Binder edits against an RNA polymerase sigma-70 region 4 domain-containing protein

The target is an RNA polymerase sigma-70 region 4 domain-containing protein from an Oscillospiraceae bacterium.

Target sequence: MDFLEILTSAREAEHEVAAELEQVERLHRIMKNTGHSLAYAQALAENLAKFERELNDGVDRAVDAKREALKILSALSGDERAVLYQYFILAKEWRKIADEMFISERQIFNIRKKALARLDRHYNSAKAS

Starting minibinder, the first reference: MTLKEKLRQATKDFREALQGVFDADDLDKSGDITEAEKIGVLKKFDAAMSAYIKAVKDVQESQ

Here is the predicted structure of the unmutated complex.
């Protein structure tokens, strides 16, 4: 699997966990807001049992994918590593990363371009040496 | 205790609380549960959900 597939898999796995966790959190808020009906809690419990299994499986996949992605990113440093880490490991959107770093999206995309080119030279040129 | 071990424990506690809700609902249908017992079951379920959500978040926020 090439380095970009590894990085993308980590981001996708993080998004999947976030989506499943959001469902569990939503059901929790519903339960707290509708009071203490056992019949309603029983209906929620049936759904939550399914989400719990999916979420645990998703967490395991995300942990493994992040570990592999962090190995890829170890070839980078400075802003290049910081930008790709926030995007692939923290699953942030490019605009949010730019806002938090106080730079433009154009500057983020320039850093991304340099970072990806460096990874390509590092991981794909190893065959030439 | 590692974060993964904490998640496993929280998962076990959550599953037990889920079963407690199922059992209490059956008892309620037959009139064999007090209001205090219902409140206790729901309170345990809420606490187990909160702990489970926290354990998931803690694992996800670790690198």

All structures and binding effects described here are computed predictions, not experimental measurements.

Trial 1. The binder edits L3->P + V56->F + Q60->K come out far behind the reference in the prediction. P3 makes no steady contact, but proline may disturb the first helix. In the second helix, F56 adds target V17 and V59 to the valine's partners, L21 and L55, possibly crowding them. K60 forms a salt bridge with target E14 but loses the glutamine's contacts with V17 and K66. Binder Y52 also stops packing against target N56.

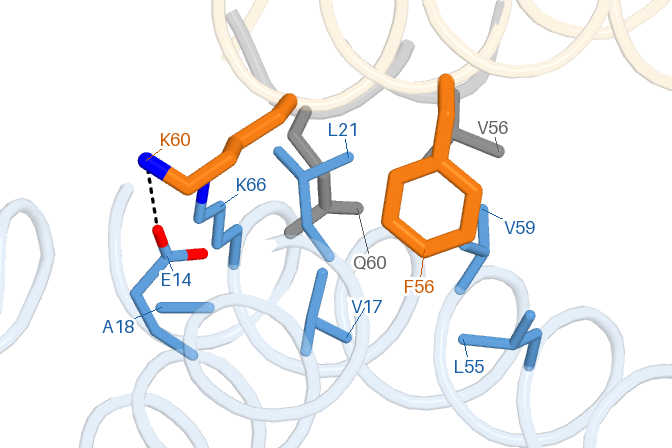
Q60->K and V56->F near target E14, V17, L21 and L55, with old side chains gray, new ones orange and target residues blue. Each close-up shows one of several predicted models, with close polar atoms joined by dashes; the text goes by what most predictions agree on, which may be fewer bonds.

Trial 2. R15->K + V21->G is expected to reduce affinity greatly. K15 keeps the positive charge but only grazes target E52, with which the arginine formed a salt bridge. G21 has no side chain to rest on target A41 and Q42, and binder F45 loses A41 too. Both edits strip contacts from the first helix, and glycine may also loosen it.

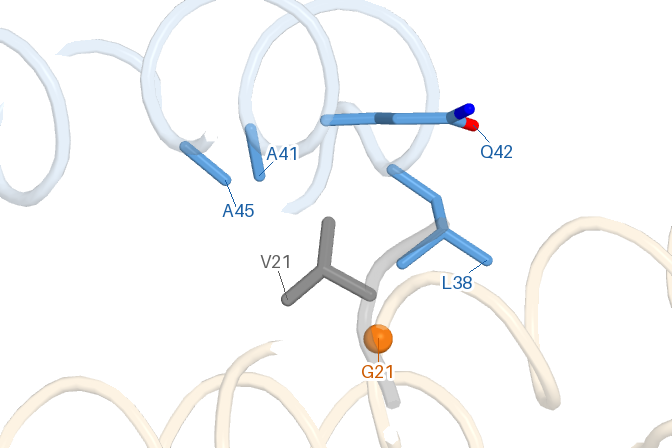
V21->G beside target L38, A41 and Q42.

Trial 3. L18->M + Q60->M comes out ahead in the prediction and becomes the reference. M18 keeps target A45 and A49 and also reaches L48. M60 gives up a hydrogen bond to target E14 but adds packing against V59 and A62 while retaining V17. Flexible, nonpolar methionine plausibly suits both hydrophobic patches, although neither edit is tested alone.

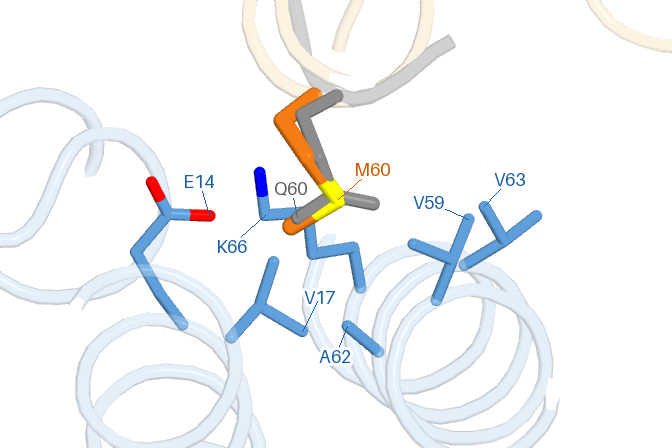
Q60->M among target E14, V17, V59 and A62.

Trial 4. With D25->N + K44->R + Q63->L, predicted affinity is about unchanged, and the reference stands. N25 gains hydrogen bonds to target Q42 and the L38 backbone, while L63, at the binder's end, extends from target K66 to V63 and L70. Position 44 has no lasting contact before or after. Why the added contacts bring no gain is unclear.

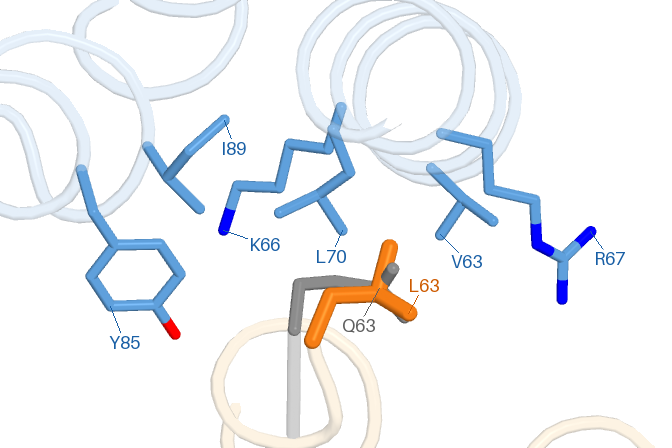
Q63->L near target V63, K66, L70 and Y85.

Trial 5. The prediction puts T11->I + V41->I level with the reference, which is kept. I11 lies against target N56 but cannot form the threonine's hydrogen bond to it, and leaves E52. Binder position 41 loses a faint contact with target L38. These interactions appear dispensable.

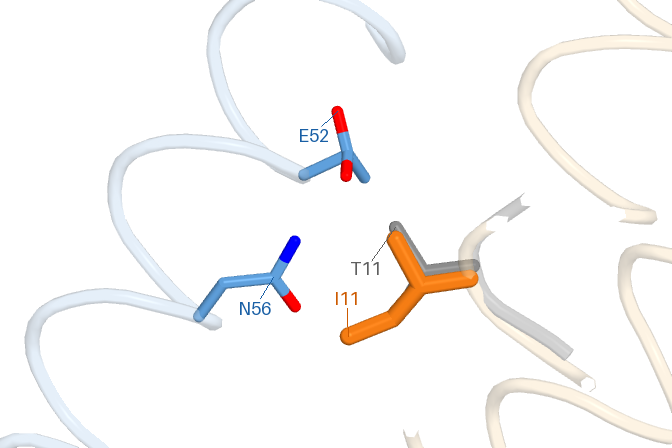
T11->I beside target E52 and N56.

Trial 6. F22->Q + K38->I makes little difference to predicted affinity and is not adopted. Q22 retains target Q42 but loses the ring's contacts with A45 and E46, while I38 touches target L38 as the lysine did. The aromatic ring at binder position 22 seems less important than its contacts suggest.

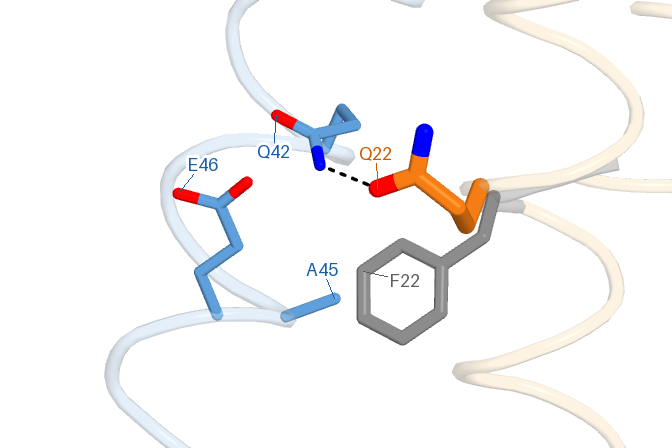
F22->Q facing target Q42, A45 and E46.

Trial 7. L7->K + D25->Y + D46->E is expected to enhance affinity, and the design becomes the reference. Where leucine made only glancing contact, K7 hydrogen-bonds to target N56 and lies along V59; binder T11 loses its own bond to N56. Y25 spreads from target Q42 onto L38 and A39, a surface that may suit a ring better than a carboxylate. The longer E46 keeps the hydrogen bond to target H28 and shifts from M31 to the oppositely charged K32. Any of these could contribute.

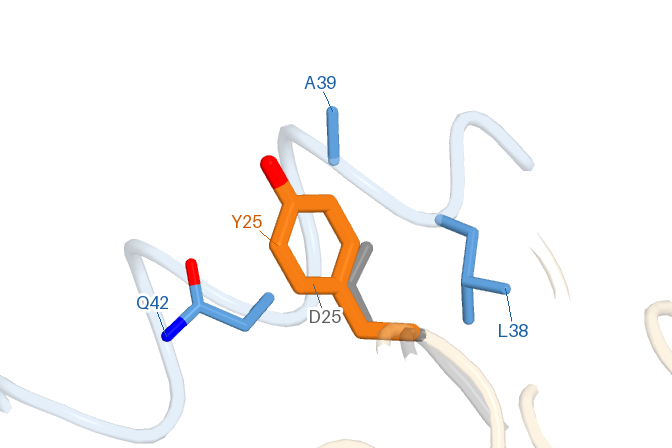
D25->Y against target L38, A39 and Q42.

Trial 8. A24->Q + M49->I comes out about even in the prediction, leaving the reference in place. Q24 contacts target L38 just as alanine did. I49 loses target M31 but keeps H28 and L48, and binder I53 regains target L21. A shorter hydrophobic side chain appears adequate at position 49.

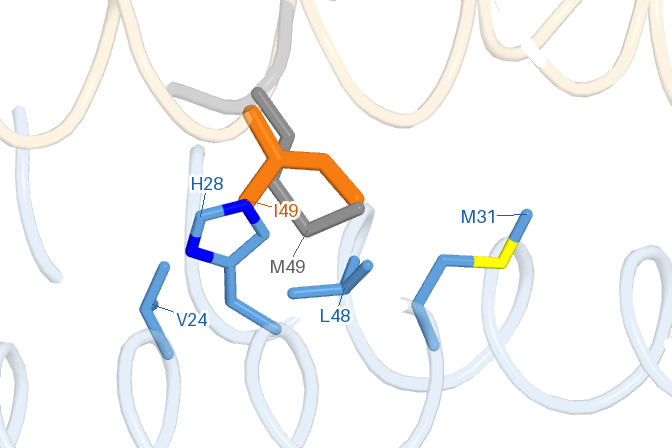
M49->I among target H28, M31 and L48.

Trial 9. Affinity is expected to fall with R15->S + A24->I + K57->V, so these edits are dropped. S15 offers target E52 only a hydrogen bond in place of a salt bridge and packing. V57 loses the lysine's salt bridge to target E25 and most of its contact with L21. I24 still meets target L38, making the lost charge pairs the likelier cause.

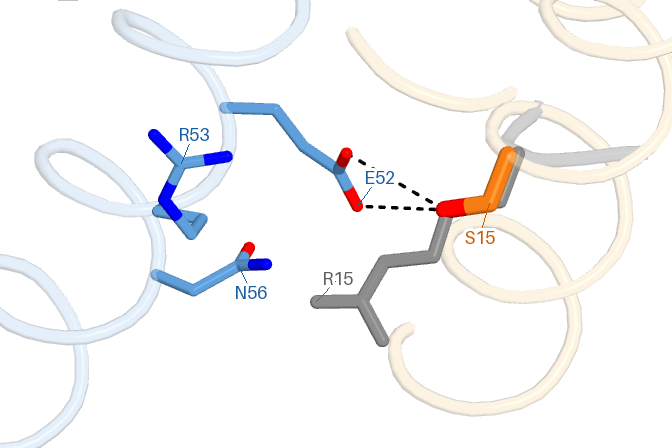
R15->S near target E52, R53 and N56.

Trial 10. M18->W + E46->S falls far behind in the prediction. W18 trades target L48 for E52, while binder R15, L42 and F45 lose packing against target E52, M31 and A41, respectively. The indole may be too bulky for the space over target A45 and A49, displacing its neighbors. S46 still hydrogen-bonds to target H28 but no longer reaches K32.

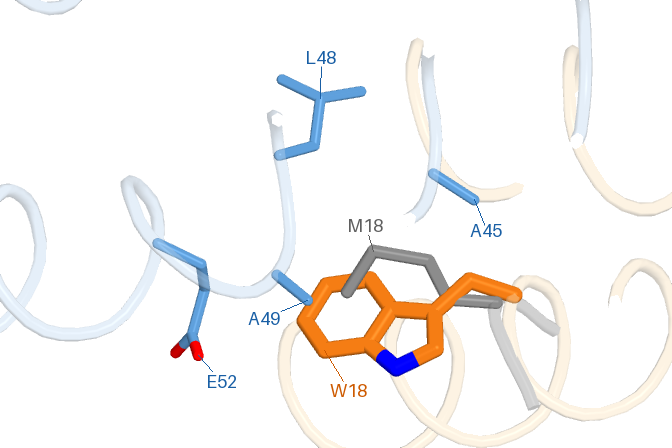
M18->W against target A45, L48, A49 and E52.

Trial 11. Y25->W + M49->E is expected to reduce affinity. W25 covers the same target residues as tyrosine, L38, A39 and Q42. E49 loses target M31 and hydrogen-bonds to H28, while binder E46 loses that bond. Since isoleucine also gave up M31 without a net penalty, the cost may lie in placing a charge beside target L48.

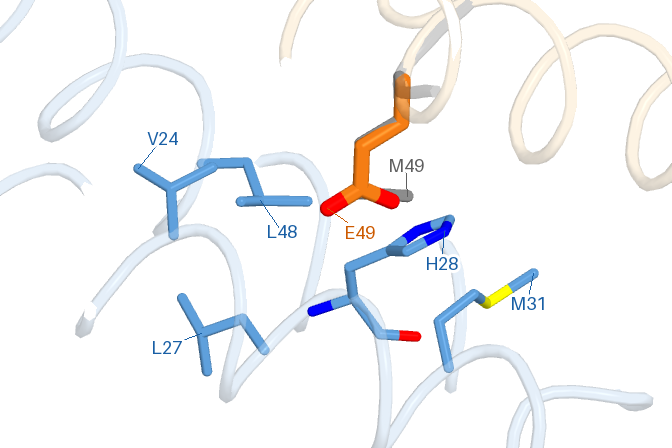
M49->E among target H28, M31 and L48.

Trial 12. For F22->P + Y25->R, the prediction shows no clear change, and the reference is retained. P22 keeps only a trace of contact with target Q42, again suggesting that the phenylalanine is expendable, though proline is a risky residue in a helix. R25 preserves packing against target L38 and A39 and hydrogen-bonds to Q42, so a long side chain may substitute for the ring.

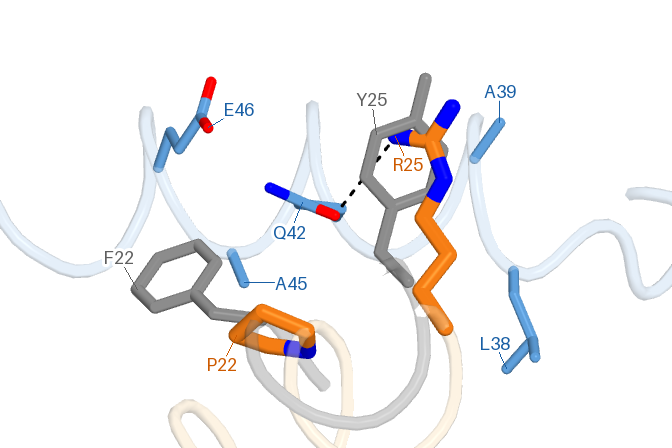
Y25->R and F22->P along target L38, A39, Q42 and A45.

Trial 13. F45->H + I53->L comes out behind in the prediction. The phenylalanine bridged target M31, A41, A45 and L48, whereas the smaller, more polar H45 keeps only M31. Binder M18 and L42 also lose target A45 and M31, respectively. L53 retains target V24, E25 and H28, which points toward position 45 without clearing the leucine.

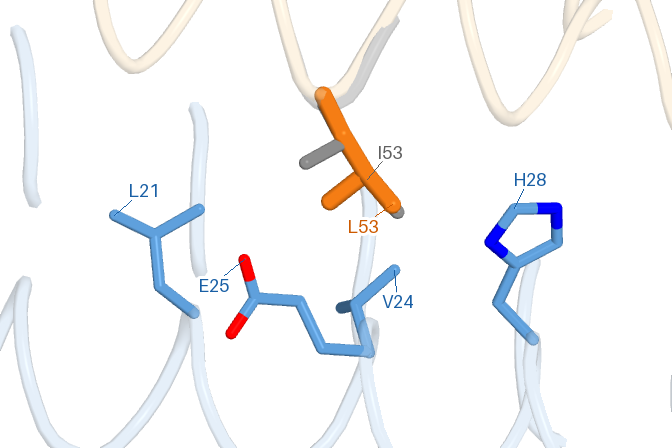
I53->L beside target V24, E25 and H28.

Trial 14. K6->R + E16->A + E61->A leaves predicted affinity essentially where it was and is not carried forward. None of these binder positions holds a steady contact with the target, before or after. Removing negative charge away from the interface appears to matter little.

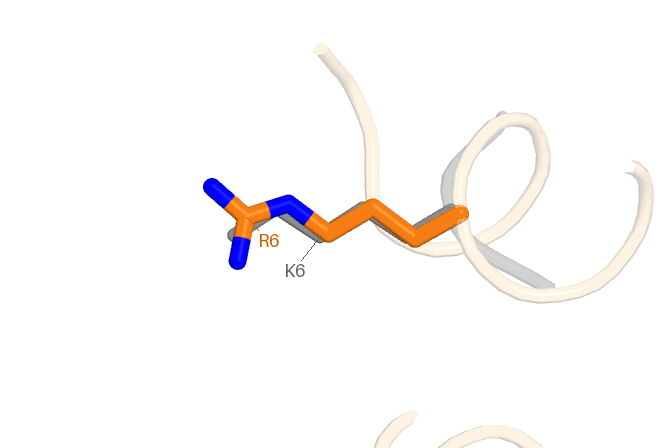
K6->R, with no target residue close enough to be drawn.

Trial 15. A large reduction in affinity is expected from L42->Y + S50->D. Y42 keeps target H36 but exchanges M31 and L38 for A41, suggesting that the ring fits poorly where leucine nestled by the target's loop. D50 presses on target H28, which serine only brushed, and adds an acid near binder E46. Either edit could be responsible.

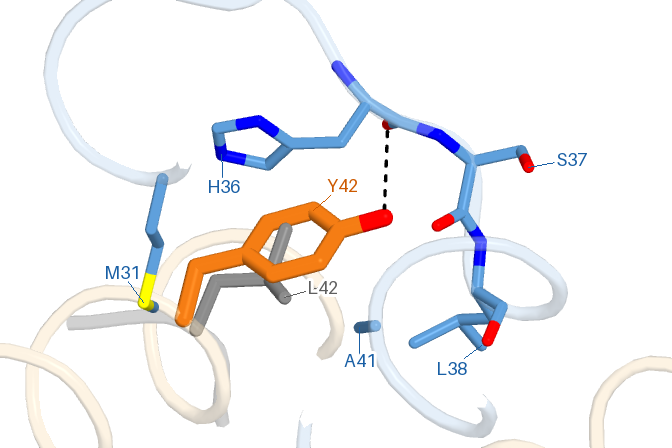
L42->Y near target M31, H36, L38 and A41.

Trial 16. In the prediction, K7->Y + M18->F + V56->L comes out well behind. Y7 reproduces the lysine's contacts with target N56 and V59. F18 additionally reaches target E52, and L56 reaches V59, but binder F14 loses target E52, F45 loses L48, and Y52 loses its hydrogen bond to the E52 backbone. As in trials 1 and 10, extra bulk at positions 18 or 56 may pry the neighboring contacts apart.

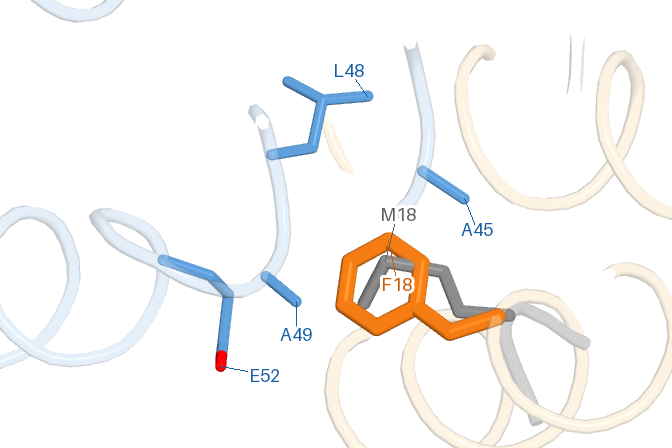
M18->F against target A45, L48, A49 and E52.

Trial 17. K38->A + E46->D + M60->K is expected to lower affinity. A38 still touches target L38, and the shorter D46 keeps target H28 but misses K32. K60 forms a salt bridge with target E14 at the expense of packing against V59 and A62. Elsewhere, binder V56 loses target L21, and binder K4 approaches the like-charged target R67. The new charge pair apparently does not offset these changes.

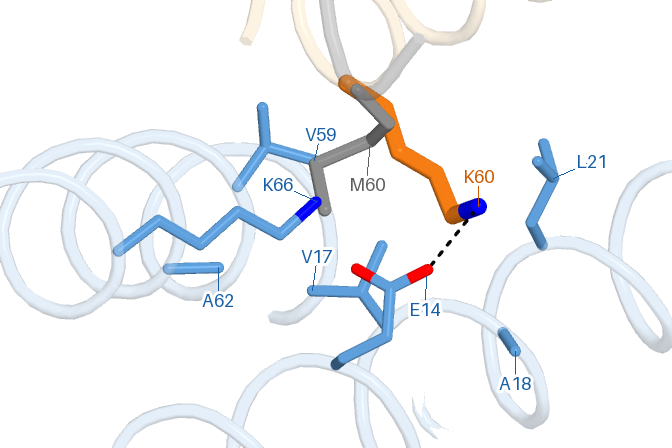
M60->K among target E14, V17, V59 and A62.

Trial 18. The prediction places F14->L + R15->F + I53->L behind the reference. Neither L14 nor F15 holds onto the target, so the packing against target L48 and E52 from these positions disappears, along with the salt bridge. Binder Y52 also loses target E52, and V56 loses L55. L53 keeps its partners, so the weakened grip around target E52 is the more plausible explanation.

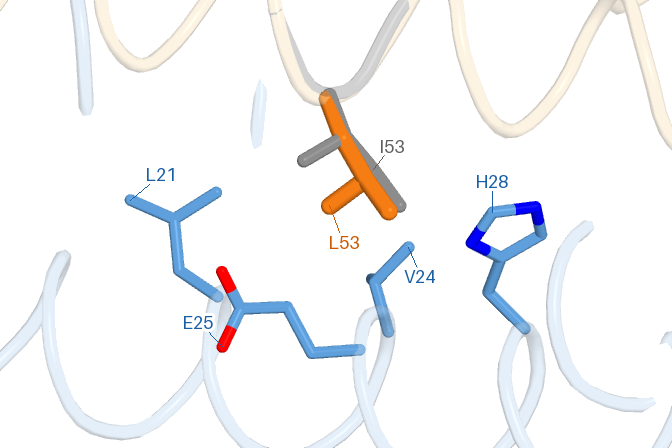
I53->L next to target L21, V24, E25 and H28.

The best design is the reference from trial 7, carrying L7->K + L18->M + D25->Y + D46->E + Q60->M. It comes out ahead of the start in the prediction, with a confidently modelled interface.

Final sequence: MTLKEKKRQATKDFREAMQGVFDAYDLDKSGDITEAEKIGVLKKFEAAMSAYIKAVKDVMESQ

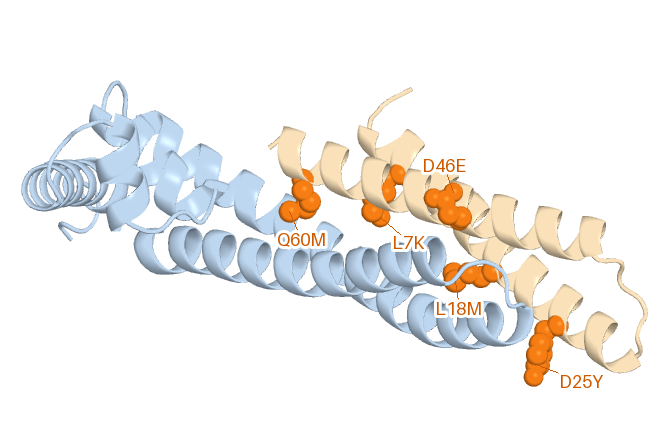
The final complex, with the target pale blue, the binder pale orange and side chains that differ from the start as orange spheres.

The predictions favor a closely fitted hydrophobic face on the binder's two helices, although every trial combines edits and individual roles remain inferred. Binder F14, F45 and M49 or I49 cover target L48, with flexible M18 over A45 and A49 and V21 on A41. Binder L42 fits against target M31 and L38, V56 against L21 and L55, and M60 against V17, V59 and A62. A ring or long side chain at position 25 covers target L38 and A39.

The favored polar contacts pair binder R15 and Y52 with target E52, K7 with N56, K57 with E25, and E46 with H28 and K32. Binder positions 11, 22 and 63 appear tolerant. The predictions argue against aromatic rings at 18 or 42, enlarging V56, shrinking F14, V21 or F45, replacing R15, and introducing charge at 49 or 60. Leucine at 53 appears only in designs that fall behind, with no evident reason in its own contacts.